A nanobody against a Bacillus helix-turn-helix regulator, followed substitution by substitution

The target, a helix-turn-helix transcriptional regulator from Bacillus (possibly one domain of it): MEEKSTSRLEDERRKKGLKLKDVAKDLGIVPQLLNAIEKNRRSVSSQLALKIANYYSKPVEYFFMATRFETRSSKNE
The starting binder, a nanobody of 113 residues: DVQLQASGGGSVQAGGSLRLSCVASQNISNFNAVGWYRQVPGSQRERVALIIGDIPDYAGSVEGRFTISRDNAKNSIYLQMNNLKPEDSAVYYCRARGSREYWGQGTQVTVSS

Predicted structure:
């Protein structure tokens, strides 16, 4: 059987038997946003990425590519 | 099976403070999220504050006024509620989520103007 590609985030939620709407409620976001993040249709802020990683007790890099952290501007030099 | 016992509710005038406590029958460090929800009759339970991993996260309506904390040695979760407003009146429920979801019985908070 051909395995459908899923994100590590979706896999972790399903492995723990958690429903998408319940996880979204705990994270303080709408279920549609969590679904979009799980399906790689939306990027995630560094703040939300940390909250999600902490929710599952995994390091951020387990779920997310590390290159999505934003660098602070230095324009007032 | 996990039992959660919430206490510390009561009546207070607006501007006052209350401290809620929740004692778990098991080690609370095993849960992904622990914290507090509240419910006004006729409405759904709403999130007040959770500790997710080691990071507190608050609903916007209580940020700056409420502080959640945890004492793993006592298997306890606390909610310090300052500058209380009448709209904070509700039954407050302790919640823990790991592989399963657990709720306490609730404690009534009543804030009069």
């Amino acid at each position: 059987m051909e395995e459908k590609s899923t994100s590590r985030l979706e896999d972790e939620r399903r492995k723990k038997g958690l429903k998408l709407k319940d996880v979204a409620k705990d994270l303080g976001i709408v279920p549609q946003l969590l679904n979009a993040i799980e399906k790689n249709r939306r990027s995630v802020s560094s703040q939300l990425a940390l909250k999600i990683a902490n929710y599952y007790s995994k390091p951020v890099e387990y779920f997310f590519m590390a290159t999505r952290f934003e660098t602070r501007s230095s324009k007032n030099e | 099976d996990v039992q959660l016992q919430a206490s510390g509710g009561g009546s207070v005038q607006a501007g006052g403070s209350l401290r809620l406590s929740c004692v778990a029958s098991q080690n609370i460090s095993n849960f992904n999220a622990v914290g507090w929800y509240r419910q006004v009759p006729g409405s759904q339970r709403e999130r007040v504050a959770l500790i997710i991993g080691d990071i507190p996260d608050y609903a916007g309506s209580v940020e700056g006024r409420f502080t959640i904390s945890r004492d793993n040695a006592k298997n306890s979760i606390y909610l310090q509620m300052n500058n209380l407003k009448p709209e904070d009146s509700a039954v407050y429920y302790c919640r823990a989520r790991g592989s399963r979801e657990y709720w306490g019985q609730g404690t009534q908070v009543t804030v009069s103007s």

Proteins of the target's family typically bind DNA. The surface considered here is made mostly of helix residues, Lys16, Lys21, Asp22, Val23, Lys25, Asp26, Leu27, Lys51, Asn54 and Tyr55, with Gly17, Leu18, Gly28 and Ser57 from loops. It therefore mixes acids, lysines and a few greasy or aromatic side chains. Both chains are numbered sequentially, so the nanobody numbers follow no antibody scheme.

Nothing here was measured: structures were modelled, and the effect of each substitution was inferred from how favorably a structure prediction model judged the interface. The starting binder had no pose the model was sure of, so its contacts could not be read. Each candidate below was compared with the incumbent, the best design up to that point.

The first candidate carried I55L and D57Y, both in CDR2. Together they were predicted to render the binder less potent at binding the target, and the starting design remained the incumbent. Neither the old pose nor the new one was settled enough to show what residues 55 and 57 touched, so the contacts offer no explanation.

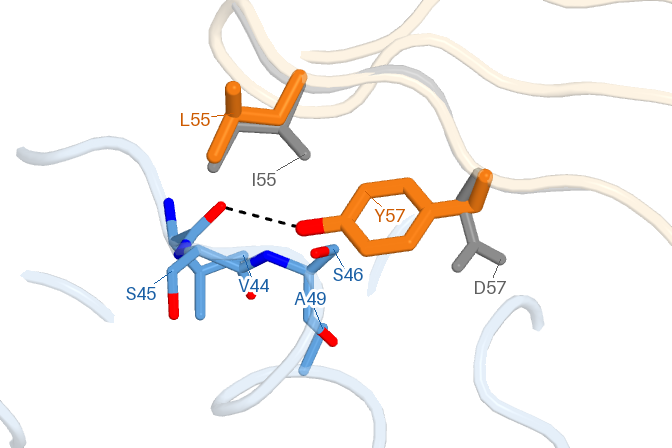
Close-up of I55L and D57Y, with the old binder laid onto the new pose: old side chains gray, new ones orange, and target residues Val44, Ser45, Ser46 and Ala49 blue. Each close-up shows one of several predicted models, with close polar atoms joined by dashes; the text goes by what most predictions agree on, which may be fewer bonds.

The next candidate combined N32P in CDR1 with I52M in CDR2. Binding-wise, the N32P and I52M variant was predicted to be improved, and it became the incumbent. Its contacts could now be read: the binder's Pro32 rested on the target's Tyr55, while Met52 lay against the target's Asp26, Leu27, Lys51 and Tyr55. Methionine is long, flexible and nonpolar, which probably suits Leu27 and Tyr55, though the two substitutions were not tested apart.

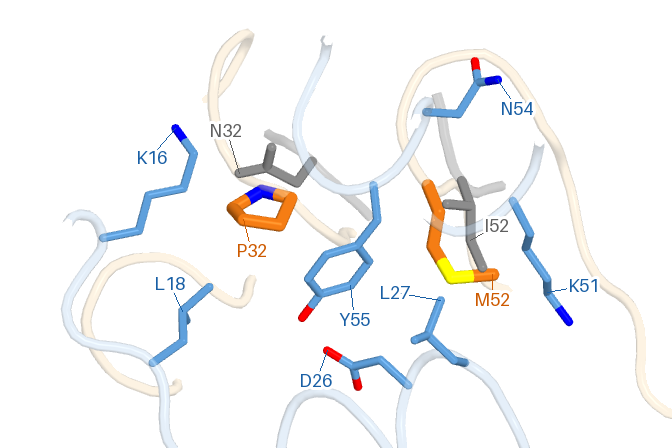
Close-up of N32P and I52M beside target residues Lys16, Leu18, Asp26, Leu27, Lys51, Asn54 and Tyr55.

Two neighbors in CDR1 changed next, P32M and A33R. Predicted binding with this pair worsened greatly, and the incumbent stayed. Before the change, Pro32 sat against the target's Tyr55 and Ala33 against its Asp26. Afterward the model gave no reliable placement for either residue. Arginine could in principle pair with Asp26, so charge does not account for the loss; its bulk in place of a small alanine may.

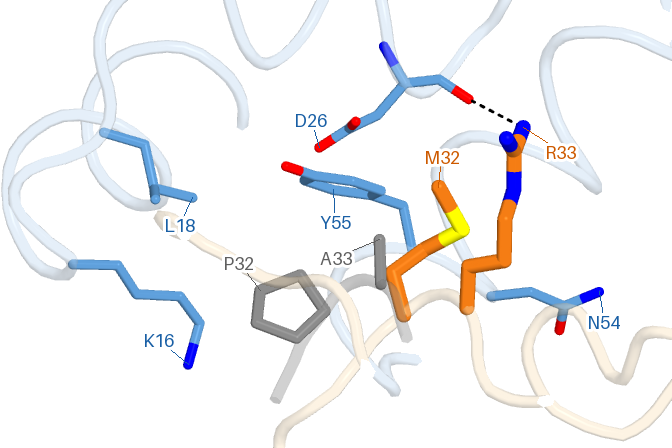
Close-up of P32M and A33R beside target residues Lys16, Leu18, Asp26, Asn54 and Tyr55.

The following candidate joined L50P in CDR2 to R97V in CDR3. With them, this binder was predicted to grip the target far worse, and the incumbent was kept. Leu50 had rested on the target's Asp26. Arg97 had lain along Leu18, Asp22 and Asp26, forming salt bridges with both acids. Valine has neither a charge nor a hydrogen-bonding side chain, so it probably left those acids unanswered, but L50P may have contributed as well.

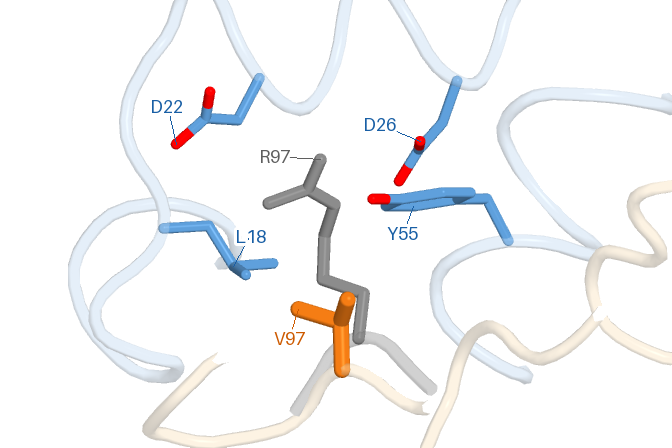
Close-up of R97V, with the variant laid onto the earlier design's pose, beside target residues Leu18, Asp22, Asp26 and Tyr55.

Position 97 changed again in the next candidate, R97Y, together with D54I in CDR2. The pair was predicted to render the binder much less potent at binding the target, and the incumbent held its place. Residue 54 had made a hydrogen bond to the target's Asn54 through its own backbone, and Arg97 had its two salt bridges to Asp22 and Asp26. Tyrosine is bulky and carries no positive charge, which may suit these acids poorly. The share due to D54I is unknown.

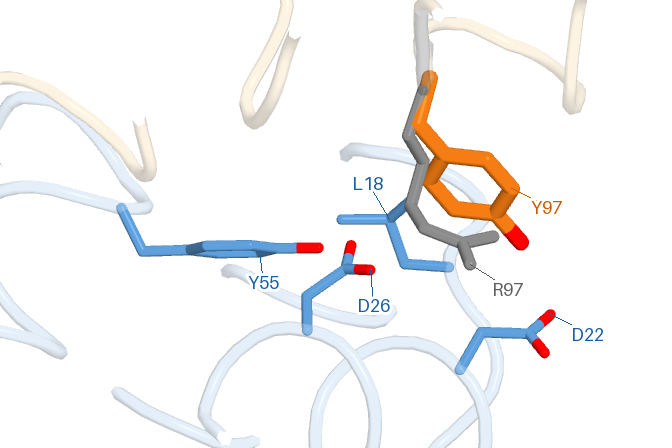
Close-up of R97Y, with the variant laid onto the earlier design's pose, beside target residues Leu18, Asp22, Asp26 and Tyr55.

Next came P32S in CDR1 with R95N in CDR3. Binding-wise, the P32S and R95N variant was predicted to be impaired, and the incumbent went forward unchanged. Pro32 had covered part of the target's Tyr55, and Arg95 had formed a salt bridge with its Asp26. Asparagine is neutral and cannot replace that salt bridge, a likely part of the loss. The new pose was too uncertain to say more.

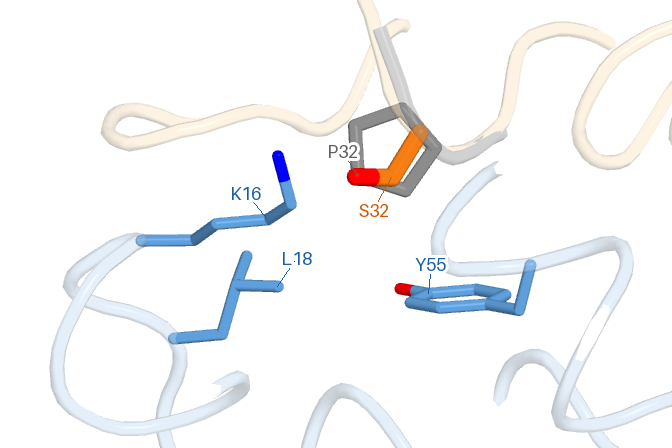
Close-up of P32S beside target residues Lys16, Leu18 and Tyr55.

Another CDR1 pair followed, P32F and A33Q. Predicted binding with these substitutions worsened by a wide margin, and the incumbent stayed. The contacts at stake were again Pro32 on the target's Tyr55 and Ala33 on its Asp26, and neither replacement had a dependable position. Both new side chains are larger than the ones they replaced, so crowding is a reasonable suspicion.

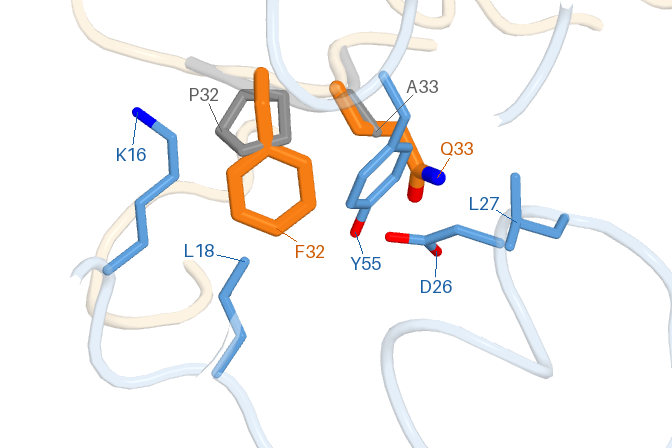
Close-up of P32F and A33Q, with the variant laid onto the earlier design's pose, beside target residues Lys16, Leu18, Asp26, Leu27 and Tyr55.

The next candidate held A33V in CDR1 and D54E in CDR2. With both, this binder was predicted to grip the target much worse, and the incumbent survived. Ala33 had touched the target's Asp26, and the backbone of residue 54 had bonded to the target's Asn54. Valine is only modestly larger than alanine, so if it was responsible, this spot has little room to spare. The pairing with D54E leaves that open.

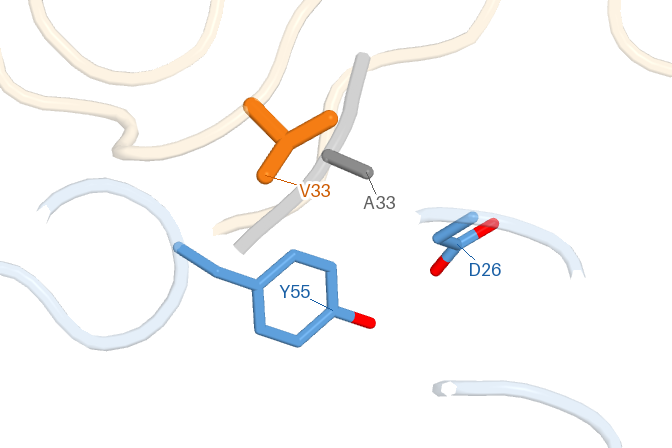
Close-up of A33V beside target residues Asp26 and Tyr55.

P32I in CDR1 and G98A in CDR3 were then tried together. They were predicted to render the binder less potent at binding the target, and the incumbent was retained. Pro32 had its contact with the target's Tyr55, while Gly98 made only a light one with Leu18. Isoleucine is as nonpolar as proline, so polarity does not explain the result, and the uncertain new pose offers nothing further.

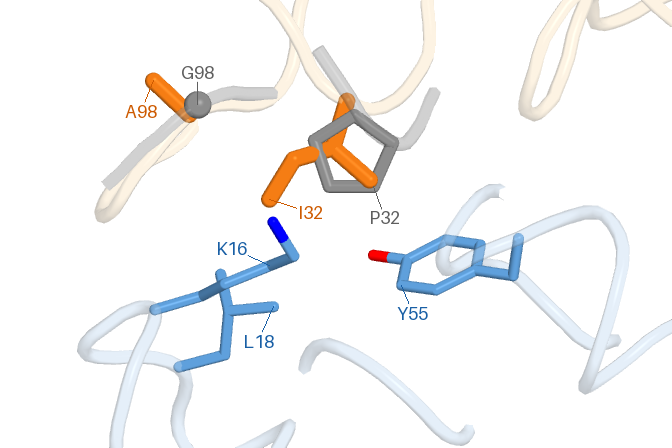
Close-up of P32I and G98A beside target residues Lys16, Leu18 and Tyr55.

Two glycines arrived in the next candidate, I55G in CDR2 and S99G in CDR3. Binding-wise, this variant was predicted to be badly impaired, and the incumbent did not change. Ile55 had nestled against the target's Leu50 and Asn54; Ser99 had only brushed Lys16 and Gly17. Glycine has no side chain with which to keep the contacts of Ile55, which probably mattered, although the two changes were never separated.

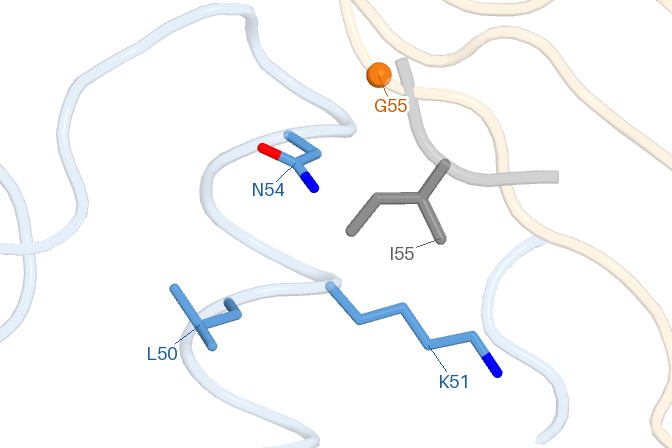
Close-up of I55G beside target residues Leu50, Lys51 and Asn54.

The following candidate paired N30S in CDR1 with R97N in CDR3. Predicted binding with the pair improved, and it became the new incumbent. Residue 30 had no steady contact with the target before or after. At 97, the arginine's salt bridges to Asp22 and Asp26 gave way to asparagine's hydrogen bonds to Asp26 and Tyr55. Elsewhere, Ala33 came to rest on Tyr55, and the binder's framework Tyr37 settled against Lys25 and hydrogen-bonded to its backbone. In exchange, Arg47 lost hydrogen bonds to the backbones of Lys25 and Asp26, and Ile55 lost Leu50. Asparagine is small and polar, and may answer Asp26 without needing a charge.

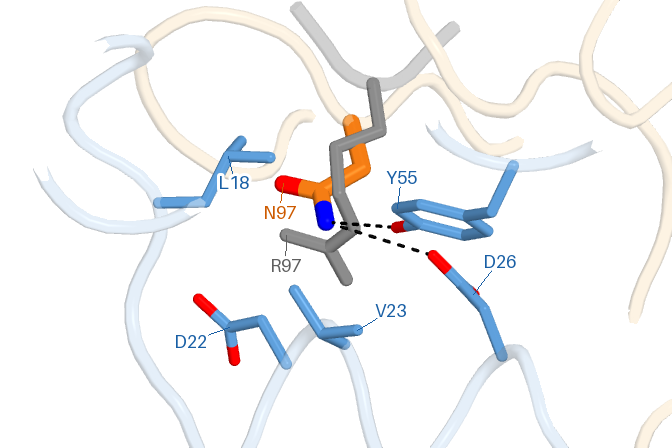
Close-up of R97N beside target residues Leu18, Asp22, Val23, Asp26 and Tyr55.

I55L returned next, now accompanied by S99T in CDR3. With them, this binder was predicted to grip the target about the same, and the incumbent was kept. Ile55 had touched the target's Asn54; Leu55 touched Asn54 and Lys51. Residue 99 still just grazed Lys16 and Gly17. Tyr37 also gained a hydrogen bond to the backbone of Asp26, and Asp57 a contact with Lys51. Leucine and isoleucine are alike in size and greasiness, which fits the small effect.

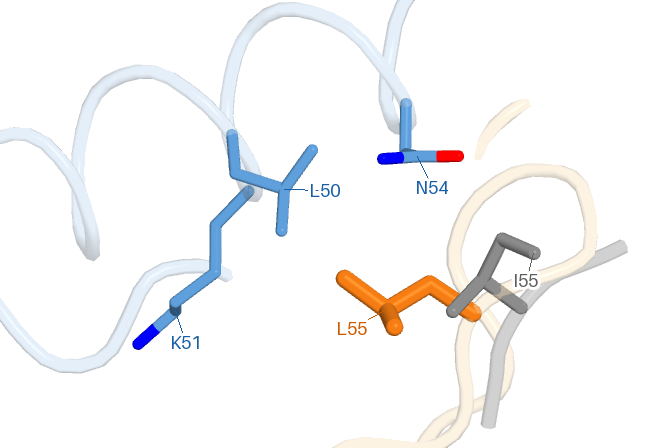
Close-up of I55L beside target residues Leu50, Lys51 and Asn54.

A33N in CDR1 and S99H in CDR3 made up the next candidate. They were predicted to render the binder far less potent at binding the target, so the incumbent remained. Ala33 had been lodged against the target's Asp26 and Tyr55, whereas Ser99 had only its faint contact with Lys16 and Gly17. Asparagine is larger and more polar than alanine, and may have disturbed the closer of these two contacts.

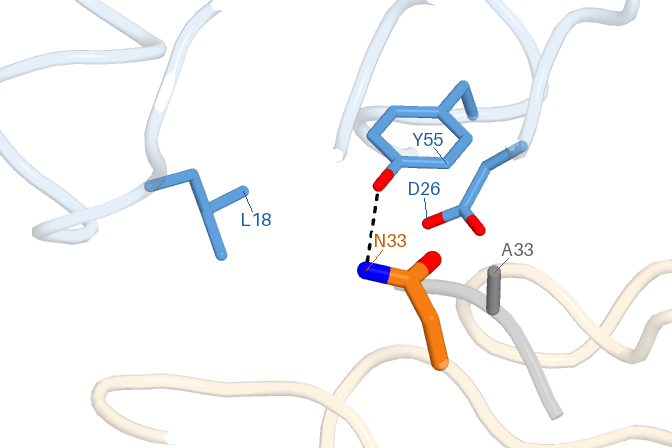
Close-up of A33N beside target residues Leu18, Asp26 and Tyr55.

The next candidate brought P32L in CDR1 and M52I in CDR2. Binding-wise, it was predicted to be severely impaired, and the incumbent was left in place. Pro32 had rested on the target's Leu18 and Tyr55, and Met52 on Tyr55. Both replacements are nonpolar too, so greasiness alone seems not to be enough; the shape of the side chain may count.

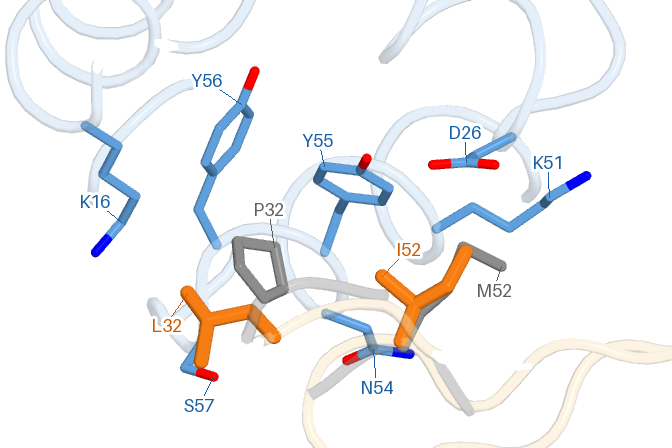
Close-up of P32L and M52I, with the variant laid onto the earlier design's pose, beside target residues Lys16, Asp26, Lys51, Asn54, Tyr55, Tyr56 and Ser57.

M52Y in CDR2 and R95K in CDR3 came next. Predicted binding with the two worsened, and the incumbent stood. Here the new contacts could be read. Tyr52 made more of them than Met52 had, touching the target's Leu27, Asn54 and Tyr55 and hydrogen-bonding to the backbone of Asp26. Lys95 kept the salt bridge with Asp26 but lost arginine's hydrogen bond to the backbone of Asp22. Ala33 also lost Asp26, and Gly53 lost a backbone-to-backbone hydrogen bond with Asn54. Lysine has fewer hydrogen-bonding groups than arginine, which may be part of the cost.

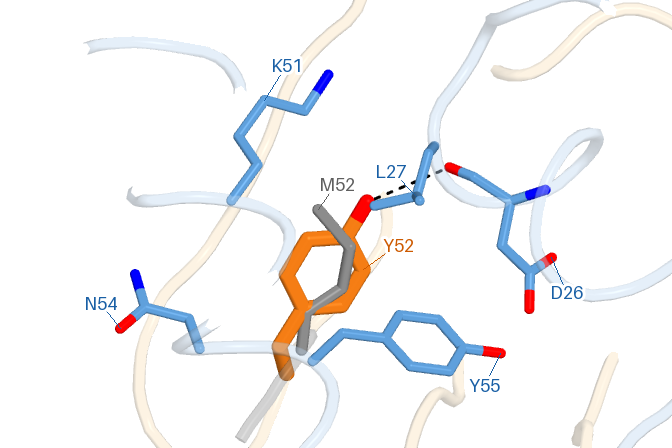
Close-up of M52Y beside target residues Asp26, Leu27, Lys51, Asn54 and Tyr55.

The following candidate joined L50Y in CDR2 to E101D in CDR3. With this pair, the binder was predicted to grip the target far worse, and the incumbent was unchanged. Leu50 had leaned on the target's Asp26. Glu101 had formed a salt bridge with Lys25 while lying against Asp22, a neighbor of like charge. Aspartate keeps the charge but is shorter, so it may not reach Lys25 as well; the bulkier Tyr50 is an equally possible cause.

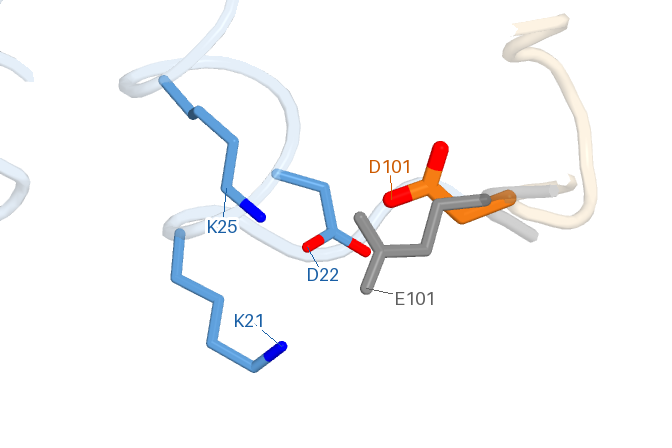
Close-up of E101D, with the variant laid onto the earlier design's pose, beside target residues Lys21, Asp22 and Lys25.

Two leucines were introduced next, P32L in CDR1 and S99L in CDR3. They were predicted to render the binder much less potent at binding the target, and the incumbent carried on. Pro32 had contacted the target's Leu18 and Tyr55, and Ser99 had skimmed Lys16 and Gly17. Leucine offers nothing polar to the lysine, but with no trustworthy new pose the blame cannot be divided.

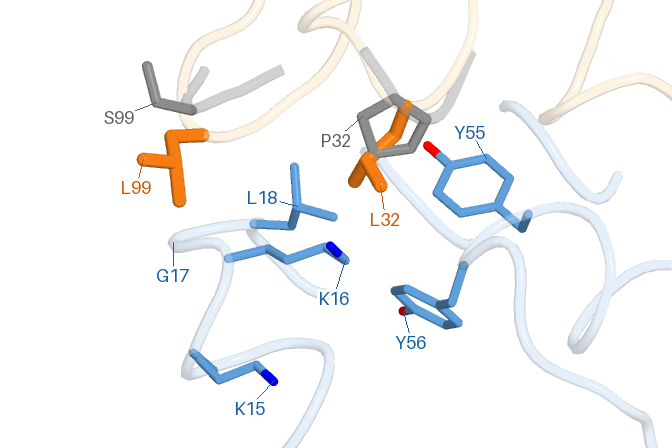
Close-up of P32L and S99L, with the variant laid onto the earlier design's pose, beside target residues Lys15, Lys16, Gly17, Leu18, Tyr55 and Tyr56.

D54E in CDR2 reappeared with a new partner, S99N in CDR3. Binding-wise, the D54E and S99N variant was predicted to be improved, and it became the incumbent. The contacts hardly say why. Residue 54 had no steady contact before or after, and Asn99 met Lys16 and Gly17 as lightly as serine had. Met52 gained the target's Asn54, while Ala33 gave up Asp26.

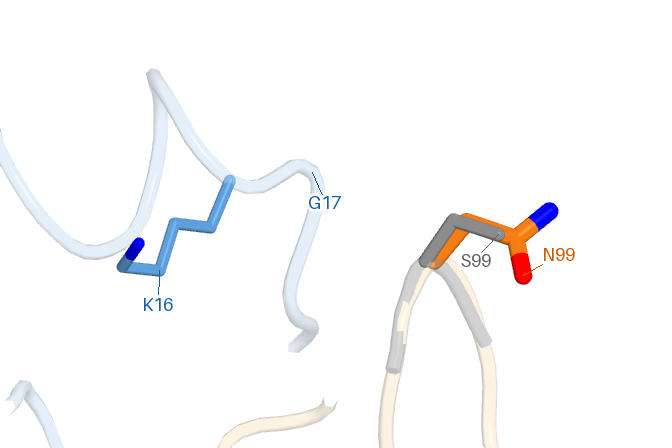
Close-up of S99N beside target residues Lys16 and Gly17.

The last candidate carried I55N in CDR2 and G98T in CDR3. Predicted binding with the two improved, and this design replaced the incumbent. Ile55 had only rested on the target's Asn54; Asn55 kept that contact and added a hydrogen bond to the same residue. Thr98 touched Lys16 and Leu18 as slightly as glycine had. Pairing one polar amide with another is a plausible source of the gain, though G98T was never tested alone.

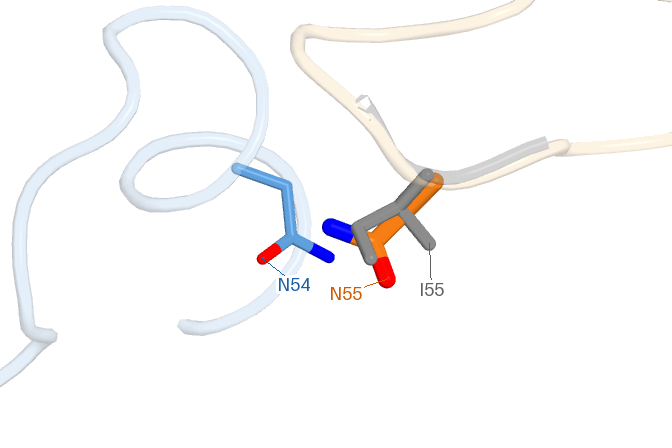
Close-up of I55N beside target residue Asn54.

That candidate was the best overall, predicted to bind far better than the starting design and with a pose the model was confident in. It differs from the start by N30S, N32P, I52M, D54E, I55N, R97N, G98T and S99N.

The final binder: DVQLQASGGGSVQAGGSLRLSCVASQNISSFPAVGWYRQVPGSQRERVALIMGENPDYAGSVEGRFTISRDNAKNSIYLQMNNLKPEDSAVYYCRANTNREYWGQGTQVTVSS

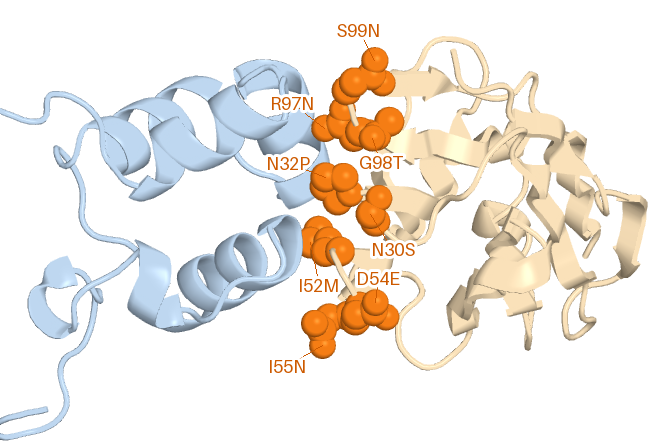
The whole final complex, with the target pale blue, the binder pale orange, and the side chains that differ from the start shown as orange spheres.

What does this target want from a binder? The predictions favor a snug, mostly nonpolar center around the target's Tyr55, ringed by polar and charged partners. At 32, proline on Leu18 and Tyr55 was favored; serine, methionine, phenylalanine, isoleucine and leucine all came with losses, though always beside a second substitution. At 33, the predictions favor keeping alanine, since arginine, glutamine, valine and asparagine, all larger, each accompanied a large loss. At 52, long, flexible methionine fared better than isoleucine or tyrosine, again in mixed company. Leucine at 50, against Asp26, is best left alone, as proline and tyrosine both came with large losses.

Around that center, the charges should be matched. Arginine at 95 serves Asp26 and the backbone of Asp22, and neither asparagine nor lysine did as well in combination. Glutamate at 101 pairs with Lys25, and its shorter relative aspartate appeared only in a much weaker candidate. Asp57 forms a salt bridge with Lys51 in the final model, which argues for keeping an acid there. At 97, small, polar asparagine was favored over arginine, while valine and tyrosine came with large losses. At 55, asparagine suits the target's Asn54, leucine and isoleucine seemed interchangeable in the later test, and glycine is best avoided.

The rim is more forgiving. Threonine at 98 and asparagine at 99 both arrived with gains, yet touched the target only lightly, so their own worth is uncertain. The predictions advise against bulk at 33, against losing the charges at 95 and 101, and against assuming that one greasy side chain can stand in for another.